Q: The target is a lipocalin-like domain-containing protein from Capnocytophaga: MKKTILLLVAIFAMVACGKSDDKGDGGSSSGKFNPPNWIQGKWLNKSAGGNIGYEFAKNDICIIANATTLCYGSGVNADFITNVKEESTDKVYKVSFTVSGTTMKSYEFTKVSDKTITSNEHPGMILTKQ

The starting antibody Fv, numbered sequentially along its heavy chain (HC) and light chain (LC), is: VH: EVQLVQSGAEVKKPGESLKISCKGSGYSFTYYNIGWVRQMPGKGLEWMGIIMPVEDATRYSPSFQGQVTISADKSITTAYLQWSSLKASDTAMYYCARELTIFPWGYAYWGQGTLVTVSS VL: DIVMTQTPLSSPVTLGQPASISCRSSQSLLDSNGNTYLSWLQQRPGQPPRLLIYKASTRFSGVPDRFSGSGAGTDFTLKISRVEAEDVGVYYCMQILRMPITFGGGTKVEIK

Co-folded model of the target and the binder:
């Protein structure tokens, strides 16, 4: 039973080699973010008022509101982003960055279970892996 | 349906200020970038800048940096382009445009344009 | 800046015949996730631009299938398989990978 893990990243049509610049070239054009494997995927709180959540890819962080998603690392969106700092453990992912050189964003995600996380942006809300 | 409705044509004199608007409807305004595009008479398209309303963040083409201000008011789902002091060379059609999806694949929705004429 | 170069500048065409428009970028429009940030716009006389093609080859909703896009990296083509009277206008390629967002100089398609 192999190959099942590749289905979890199908939303971006990416293979695991999306950040495979092993040569240490570093500054690939989409290399702004590096979310840990455990957080990669789509995480939603589903309610009567709609869906709120996040999506994490190998090189991207996205905000989800209902049917819409804004990805900070995609195309020209990445040009807004500077000063990225990331810290991760097996239970916590912290990421901060500056938008347009002036606005600081600071996110902290905490693993509650294999299928649930919380976000500092939505205190008390549980986000469930899709 | 997604619509971008721009304010009406303007006739101005050099040195006057101007603020034109682009009201978005039929979508969640906060989560989609809005760009401004200039088209001088008989010429091609020039990107002026972009606003990311969720972050209240703007970026400008180097050619327009310091020449215009882009802003948005999320409470009325409206983006703005403004000049503090117009020049005759600002005579052009100005379009607002929204990106196709949450990914910046291209400008799918365009306002009808605002013709700005600056002459003595 | 990514420079977008279109050819031809003008494409007079007989009704029902094909038209082909080339666009070259000074840099690859492919990101590390495999996405291509090239789109094609149509501007009919007196109208705002209209999206035809995005991601190099994907037709936008409501665009007739006589329009097709192809290409990768730095070389892109828009084809109109059978030009109709309503296809008269100026066509622009556009990159949205990196700021400043840039357009090709335009190709005027007209009926001869």
């Amino acid at each position: 039973m192999k190959k099942t893990i590749l289905l979890l990243v199908a939303i971006f049509a990416m293979v695991a080699c999306g950040k495979s610049d092993d040569k240490g070239d570093g500054g690939s054009s989409s290399g702004k973010f590096n979310p840990p494997n455990w957080i990669q995927g789509k995480w939603l709180n589903k309610s009567a008022g709609g869906n709120i959540g996040y999506e994490f890819a190998k090189n991207d962080i996205c905000i989800i509101a209902n049917a819409t998603t804004l990805c900070y690392g995609s195309g020209v969106n990445a040009d807004f982003i500077t000063n990225v700092k990331e810290e991760s453990t097996d239970k916590v992912y912290k990421v901060s960055f500056t938008v347009s050189g002036t606005t600081m964003k600071s996110y902290e995600f905490t693993k509650v279970s294999d299928k649930t996380i919380t976000s500092n942006e939505h205190p008390g809300m549980i986000l469930t892996k899709q | 349906e997604v619509q971008l409705v721009q304010s009406g044509a303007e006739v101005k004199k050099p040195g006057e200020s101007l603020k034109i608007s682009c009201k978005g409807s039929g979508y969640s305004f906060t989560y989609y970038n809005i760009g401004w595009v200039r088209q001088m008479p008989g010429k091609g398209l020039e990107w002026m800048g972009i606003i990311m309303p969720v972050e209240d963040a703007t970026r400008y083409s180097p050619s327009f940096q310091g020449q215009v201000t882009i802003s948005a008011d999320k409470s009325i789902t409206t983006a703005y382009l403004q000049w503090s002091s117009l020049k005759a060379s600002d005579t052009a059609m100005y379009y607002c445009a929204r990106e196709l999806t949450i990914f910046p694949w291209g400008y799918a929705y365009w306002g009808q344009g605002t013709l700005v004429t600056v002459s003595s | 800046d990514i420079v977008m170069t279109q050819t031809p500048l003008s494409s007079p065409v007989t009704l029902g015949q094909p038209a082909s428009i080339s666009c070259r970028s000074s840099q690859s429009l492919l990101d590390s996730n495999g996405n291509t940030y090239l789109s094609w716009l149509q501007q009919r006389p007196g109208q705002p631009p209209r999206l035809l093609i995005y991601k190099a080859s994907t037709r936008f909703s409501g665009v007739p299938d006589r329009f097709s896009g192809s290409g990768a990296g730095t070389d892109f083509t828009l084809k109109i398989s059978r030009v109709e009277a309503e296809d008269v206008g100026v066509y622009y390629c556009m990159q949205i990978l990196r700021m400043p967002i840039t357009f090709g100089g335009g190709t005027k398609v007209e009926i001869k």

All structures and changes in binding here are predicted, not measured. What does the first step, HC F103W with LC Y37R and I101K, do?

A: Predicted binding is greatly reduced. Originally, HC F103 touches target F12 and C71, LC Y37 hydrogen-bonds to the target G75 backbone, and LC I101 rests against target V76. The variant has no reliable pose, so the cause is unclear, though two new positive charges may suit this uncharged patch poorly.

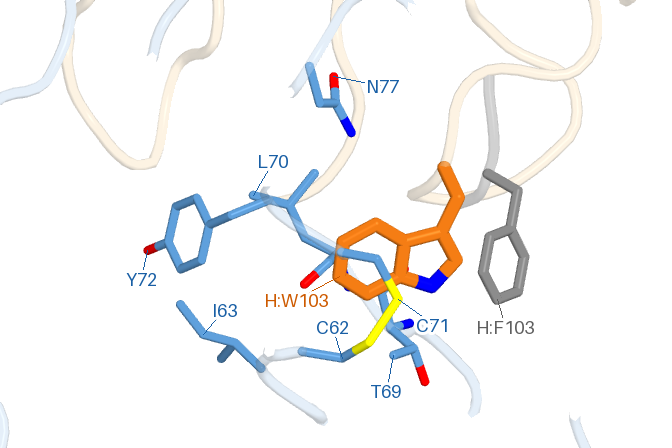
HC F103W is overlaid on the earlier pose near target T69, L70 and C71, with the old side chain gray, the new one orange and target residues blue. Dashes in these pictures mark polar contacts in a single prediction; only those that persist from model to model count as bonds in the text.

Q: What about HC E55Q with A57L?

A: The pair comes out far behind in the prediction. In CDR-H2, HC E55 forms a salt bridge with target K105 and a hydrogen bond with Y72, while HC A57 meets target F80. Glutamine removes the charge and leucine adds bulk, but without a dependable pose neither can be singled out.

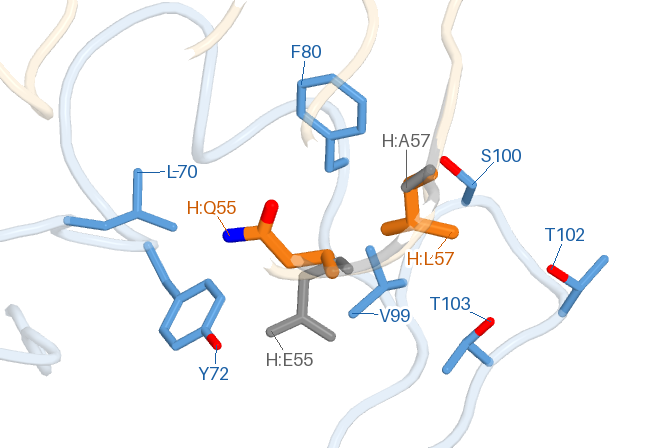
HC E55Q and A57L are overlaid on the earlier pose near target Y72, F80 and V99.

Q: And HC F103K alone?

A: It is predicted to bind more tightly and becomes the working design. This CDR-H3 residue keeps its contact with target C71 and gives up F12. Lysine's hydrocarbon stem can pack while its tip stays in water, though the contacts do not clearly explain the gain.

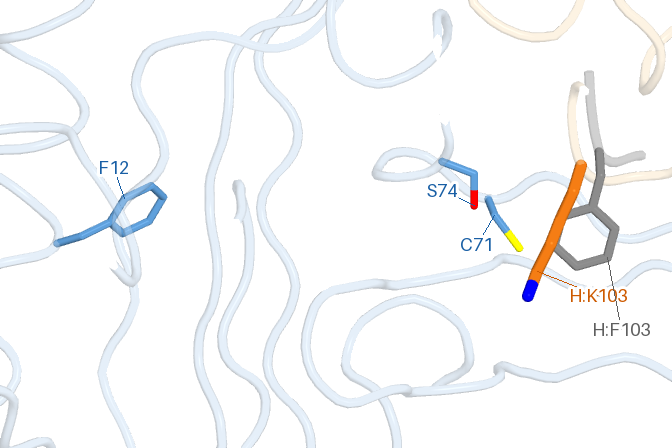
HC F103K is shown with target F12, C71 and S74.

Q: How does HC Y31M fare?

A: Predicted binding is essentially unchanged, so tyrosine stays. At this CDR-H1 position, tyrosine lies against target A65 and T68. Methionine covers both and reaches I63 too, suggesting that either side chain can fill the space.

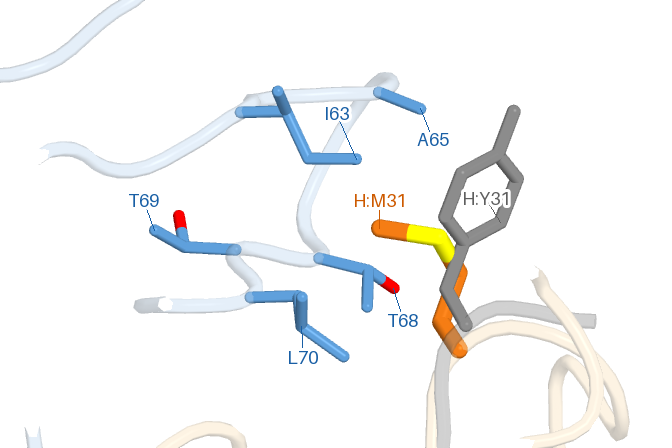
HC Y31M is shown with target I63, A65 and T68.

Q: What happens with HC N33F and E99Q?

A: This step is predicted to be harmful. HC N33 trades its hydrogen bond to target N77 for ring contacts with L70, N77 and F80. HC M52 shifts from target L70 and N77 to V99, and HC V54 also loses target L70, so the ring may crowd its neighbours. HC position 99 only grazes the target either way.

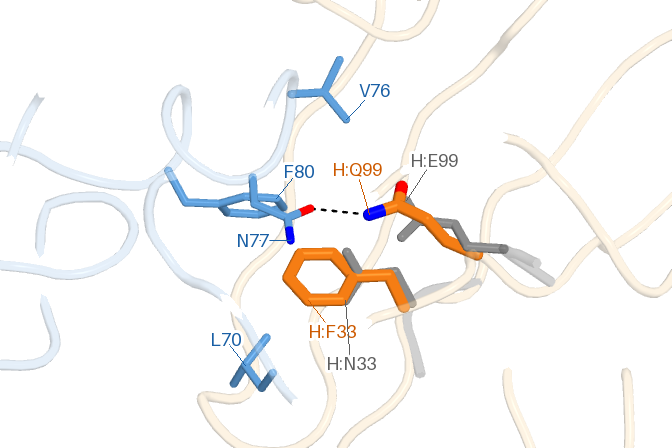
HC N33F and E99Q appear beside target L70, V76, N77 and F80.

Q: What about HC Y32H with LC N33G and I96T?

A: Predicted binding is improved, and all three are kept. HC H32 contacts target T68 as tyrosine did. LC G33 gives up a faint contact with target K58 and N59. LC T96 no longer packs against target V76 but retains the hydrogen bond between their backbones. These contacts do not show which mutation helps.

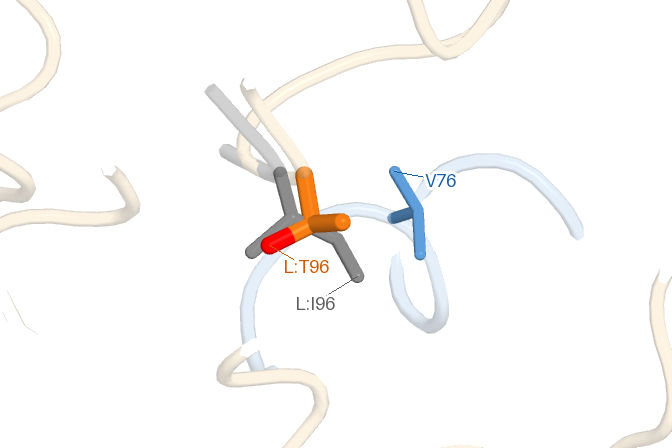
LC I96T is shown with target V76.

Q: And LC M99S, in CDR-L3?

A: It is predicted to bind more weakly. Methionine spans target V76, D79 and F80. Serine keeps the D79 contact and backbone hydrogen bond but loses both hydrophobic partners, the likely cost. A new contact between HC R59 and target D79 does not compensate.

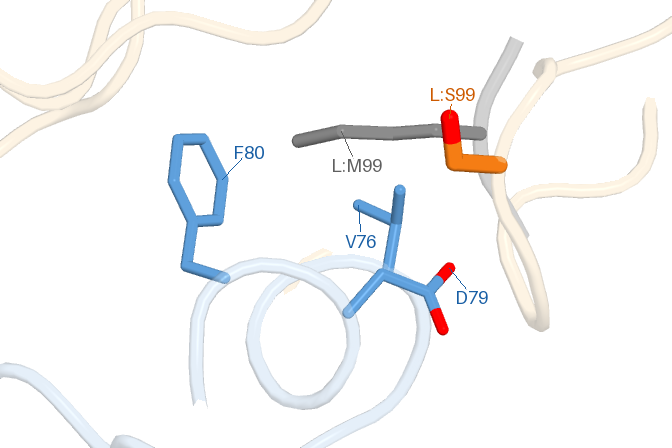
LC M99S appears with target V76, D79 and F80.

Q: How does HC I102G with LC T96S compare?

A: It comes out ahead in the prediction, and both join the working design. HC I102 leans on target T69, whereas glycine hydrogen-bonds through its backbone to target N77 and the backbones of T69 and C71. Removing the side chain plausibly lets CDR-H3 approach that strand. LC S96 keeps its backbone bond to target V76, and its share of the gain is unknown.

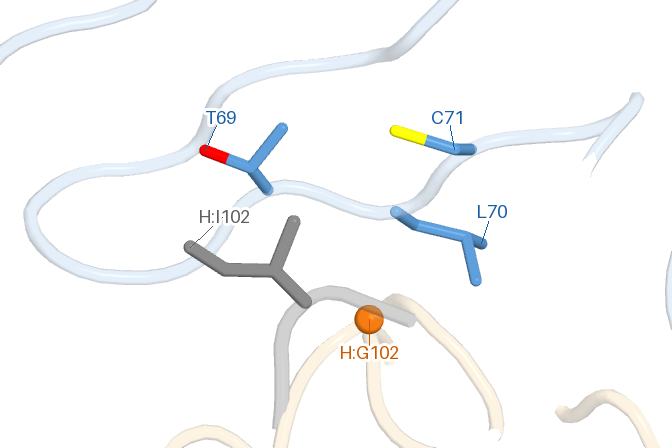
HC I102G is shown beside target T69, L70 and C71.

Q: What does HC T58A do?

A: It is predicted to be harmless, but is not kept. The backbone hydrogen bond from HC T58 to target S100 fades to a glancing contact. LC R98 meanwhile gains a salt bridge with target D79, which may offset the loss.

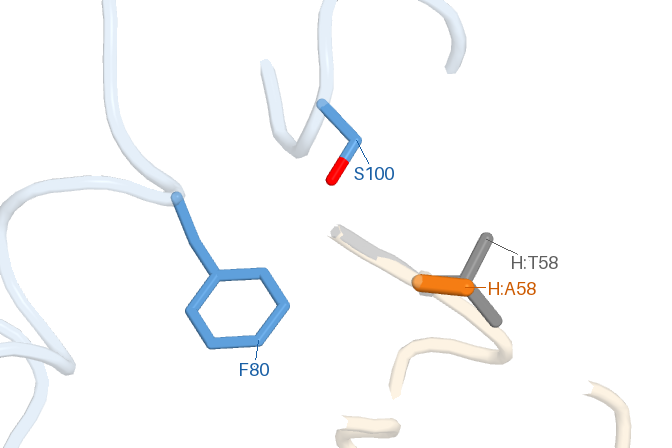
HC T58A is shown with target F80 and S100.

Q: And HC A57V with P104L?

A: This variant is much less likely to bind, by the model. HC V57 adds target V99 and S100 to its F80 contact. However, HC P104 fits along target S74, G75, V76 and N77, and leucine retains only V76. HC G102 also loses its bond to target T69, and HC M52 leaves target L70. Proline's rigid ring may help hold CDR-H3 in shape.

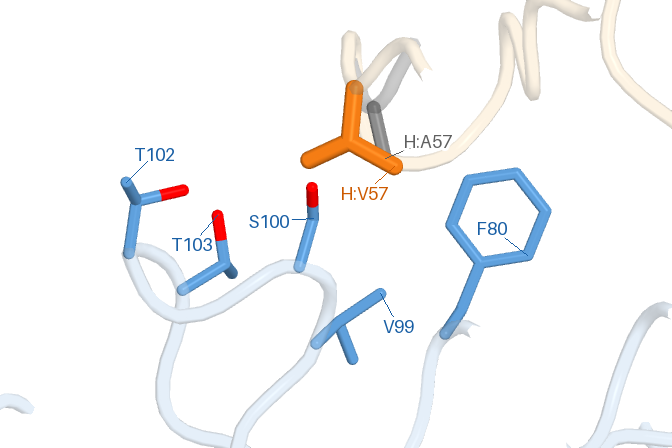
HC A57V appears near target F80, V99 and S100.

Q: What about LC G33N with S96A?

A: They come out about level in the prediction, so the working design stands. LC N33 only brushes target K58 and N59, while neighbouring LC S32 gains hydrogen bonds to target S29. LC A96 keeps the backbone bond to target V76, which apparently needs no serine hydroxyl.

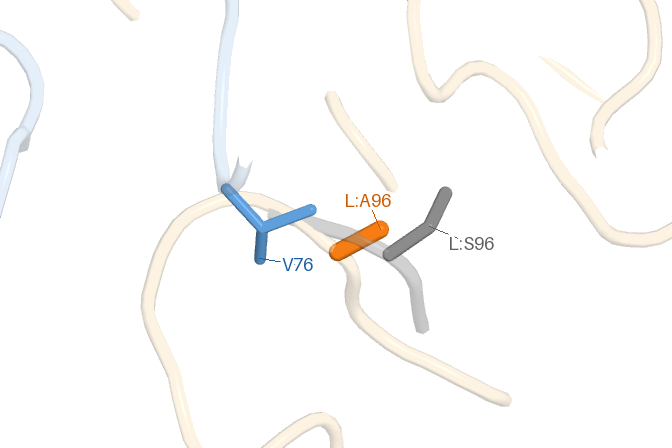
LC S96A is shown beside target V76.

Q: How do HC N33D and M52G fare?

A: Together they are predicted to be very harmful. Aspartate loses the hydrogen bond to target N77, and glycine removes methionine's packing against target L70 and F80. The pose shifts and HC G102 loses its hydrogen bonds. New contacts, including HC T101 with target T69, do not make up for this.

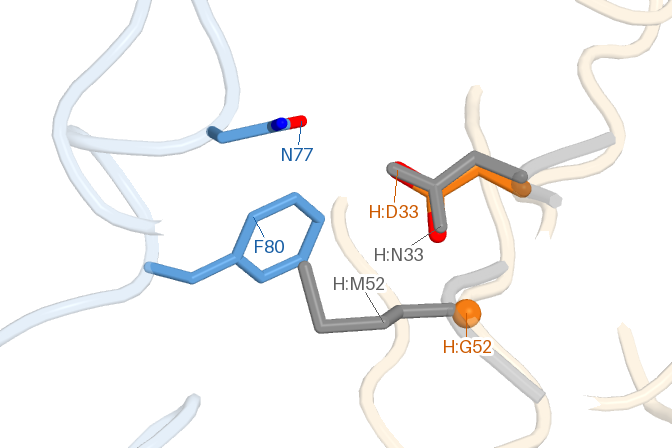
HC M52G and N33D are shown near target N77 and F80, with the old binder overlaid on the new pose.

Q: What about HC E55M, A57F and G102M together?

A: Predicted binding is sharply reduced. With no trustworthy pose, only the old contacts offer clues. The mutations remove the charge paired with target K105, put a large ring where alanine meets target F80, and add bulk where glycine approaches target T69 and C71. Any could contribute.

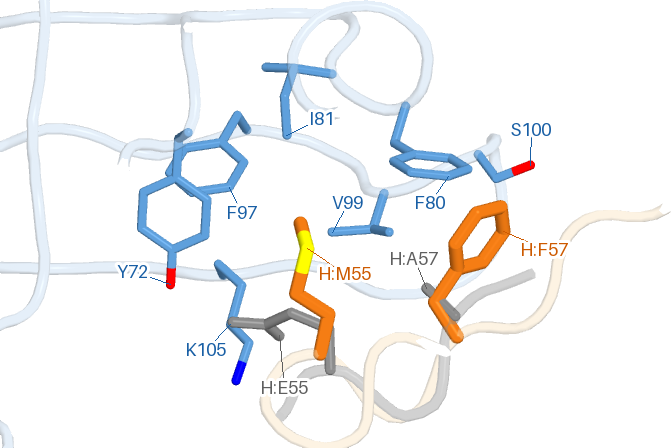
HC E55M and A57F appear with target Y72, F80, V99 and K105.

Q: And LC L97Y?

A: It is about as likely to bind, by the model, and leucine stays. Both residues hold target V76 by a hydrogen bond between backbones, which probably explains why the side chain matters little.

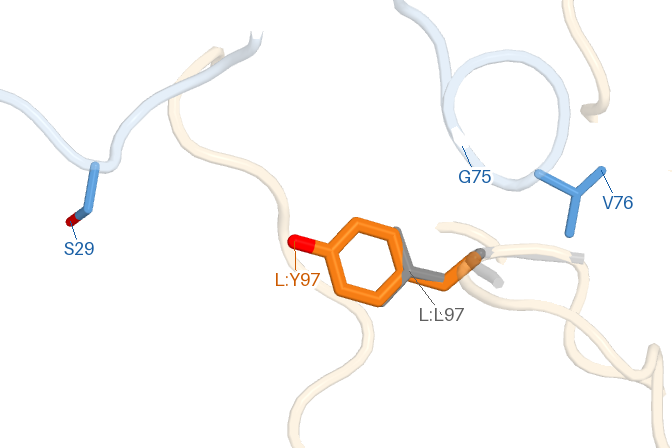
LC L97Y is shown with target S29, G75 and V76.

Q: What happens with HC Y31V and LC M99K?

A: The variant is predicted to bind far more weakly. HC V31 retains target A65 and T68 but loses I63, which tyrosine reaches in the working design. LC K99, like serine earlier, keeps target D79 but loses V76 and F80, and it forms no salt bridge. Lost hydrophobic contact at either position may be responsible.

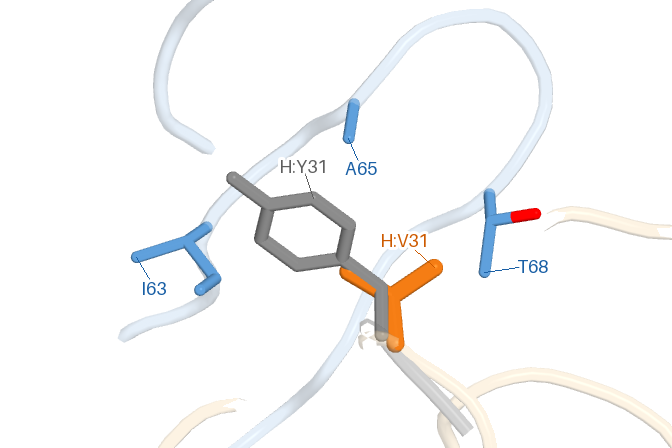
HC Y31V appears beside target I63, A65 and T68.

Q: How does HC E55Y with P104L compare?

A: It falls far behind in the prediction. Tyrosine keeps the hydrogen bond to target Y72 and adds contact with T103, but cannot form the K105 salt bridge. Leucine again touches only target V76, while HC Y31 loses target A65 and HC M52 loses target L70. Both steps containing HC P104L fare badly, though neither isolates it.

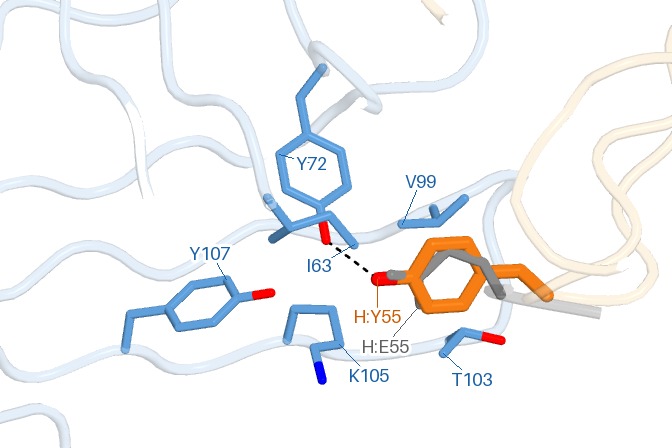
HC E55Y is shown with target Y72, V99, T103 and K105.

Q: And HC G102L alone?

A: Predicted binding is reduced. Leucine rests on target T69, as isoleucine did, and glycine's backbone hydrogen bonds vanish. A new salt bridge from LC R98 to target D79 does not recover the loss. This supports the idea that bulk here holds the loop away from the strand.

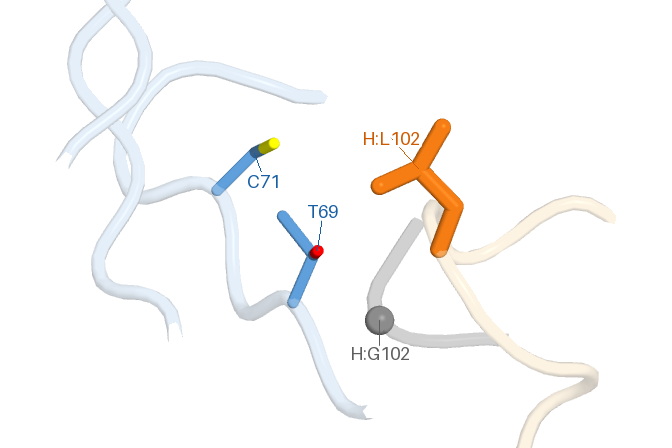
HC G102L is shown near target T69 and C71, with the old binder overlaid on the new pose.

Q: Which design is best overall?

A: The one carrying HC Y32H, I102G and F103K with LC N33G and I96S, which is predicted to bind much more tightly than the start: VH: EVQLVQSGAEVKKPGESLKISCKGSGYSFTYHNIGWVRQMPGKGLEWMGIIMPVEDATRYSPSFQGQVTISADKSITTAYLQWSSLKASDTAMYYCARELTGKPWGYAYWGQGTLVTVSS VL: DIVMTQTPLSSPVTLGQPASISCRSSQSLLDSGGNTYLSWLQQRPGQPPRLLIYKASTRFSGVPDRFSGSGAGTDFTLKISRVEAEDVGVYYCMQSLRMPITFGGGTKVEIK

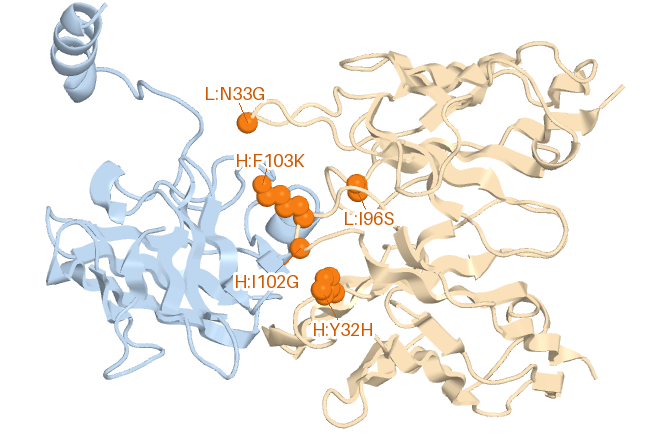
The final complex has the target in pale blue and the binder in pale orange, with side chains that differ from the start as orange spheres.

Q: What does this target want from a binder?

A: The predictions favor a CDR-H3 that lies close to the target strand at T69 and C71, with glycine at HC 102, lysine over phenylalanine at HC 103, and proline at HC 104 against target S74 to N77. They favor long hydrophobic side chains around target L70, V76 and F80, supplied by HC M52 and LC M99. The preferred polar partners are HC N33 for target N77 and the acidic HC E55 for target Y72 and K105. Support for HC N33, M52, E55 and P104 comes from combined mutations, so it is less certain.

HC 31 accepts tyrosine or methionine, and HC 58, LC 96 and LC 97, which bond through their backbones, tolerate some variation. The predictions argue against bulk at HC 102 and a polar side chain at LC 99. They also suggest caution about enlarging HC A57, since every combination that does so comes out far behind.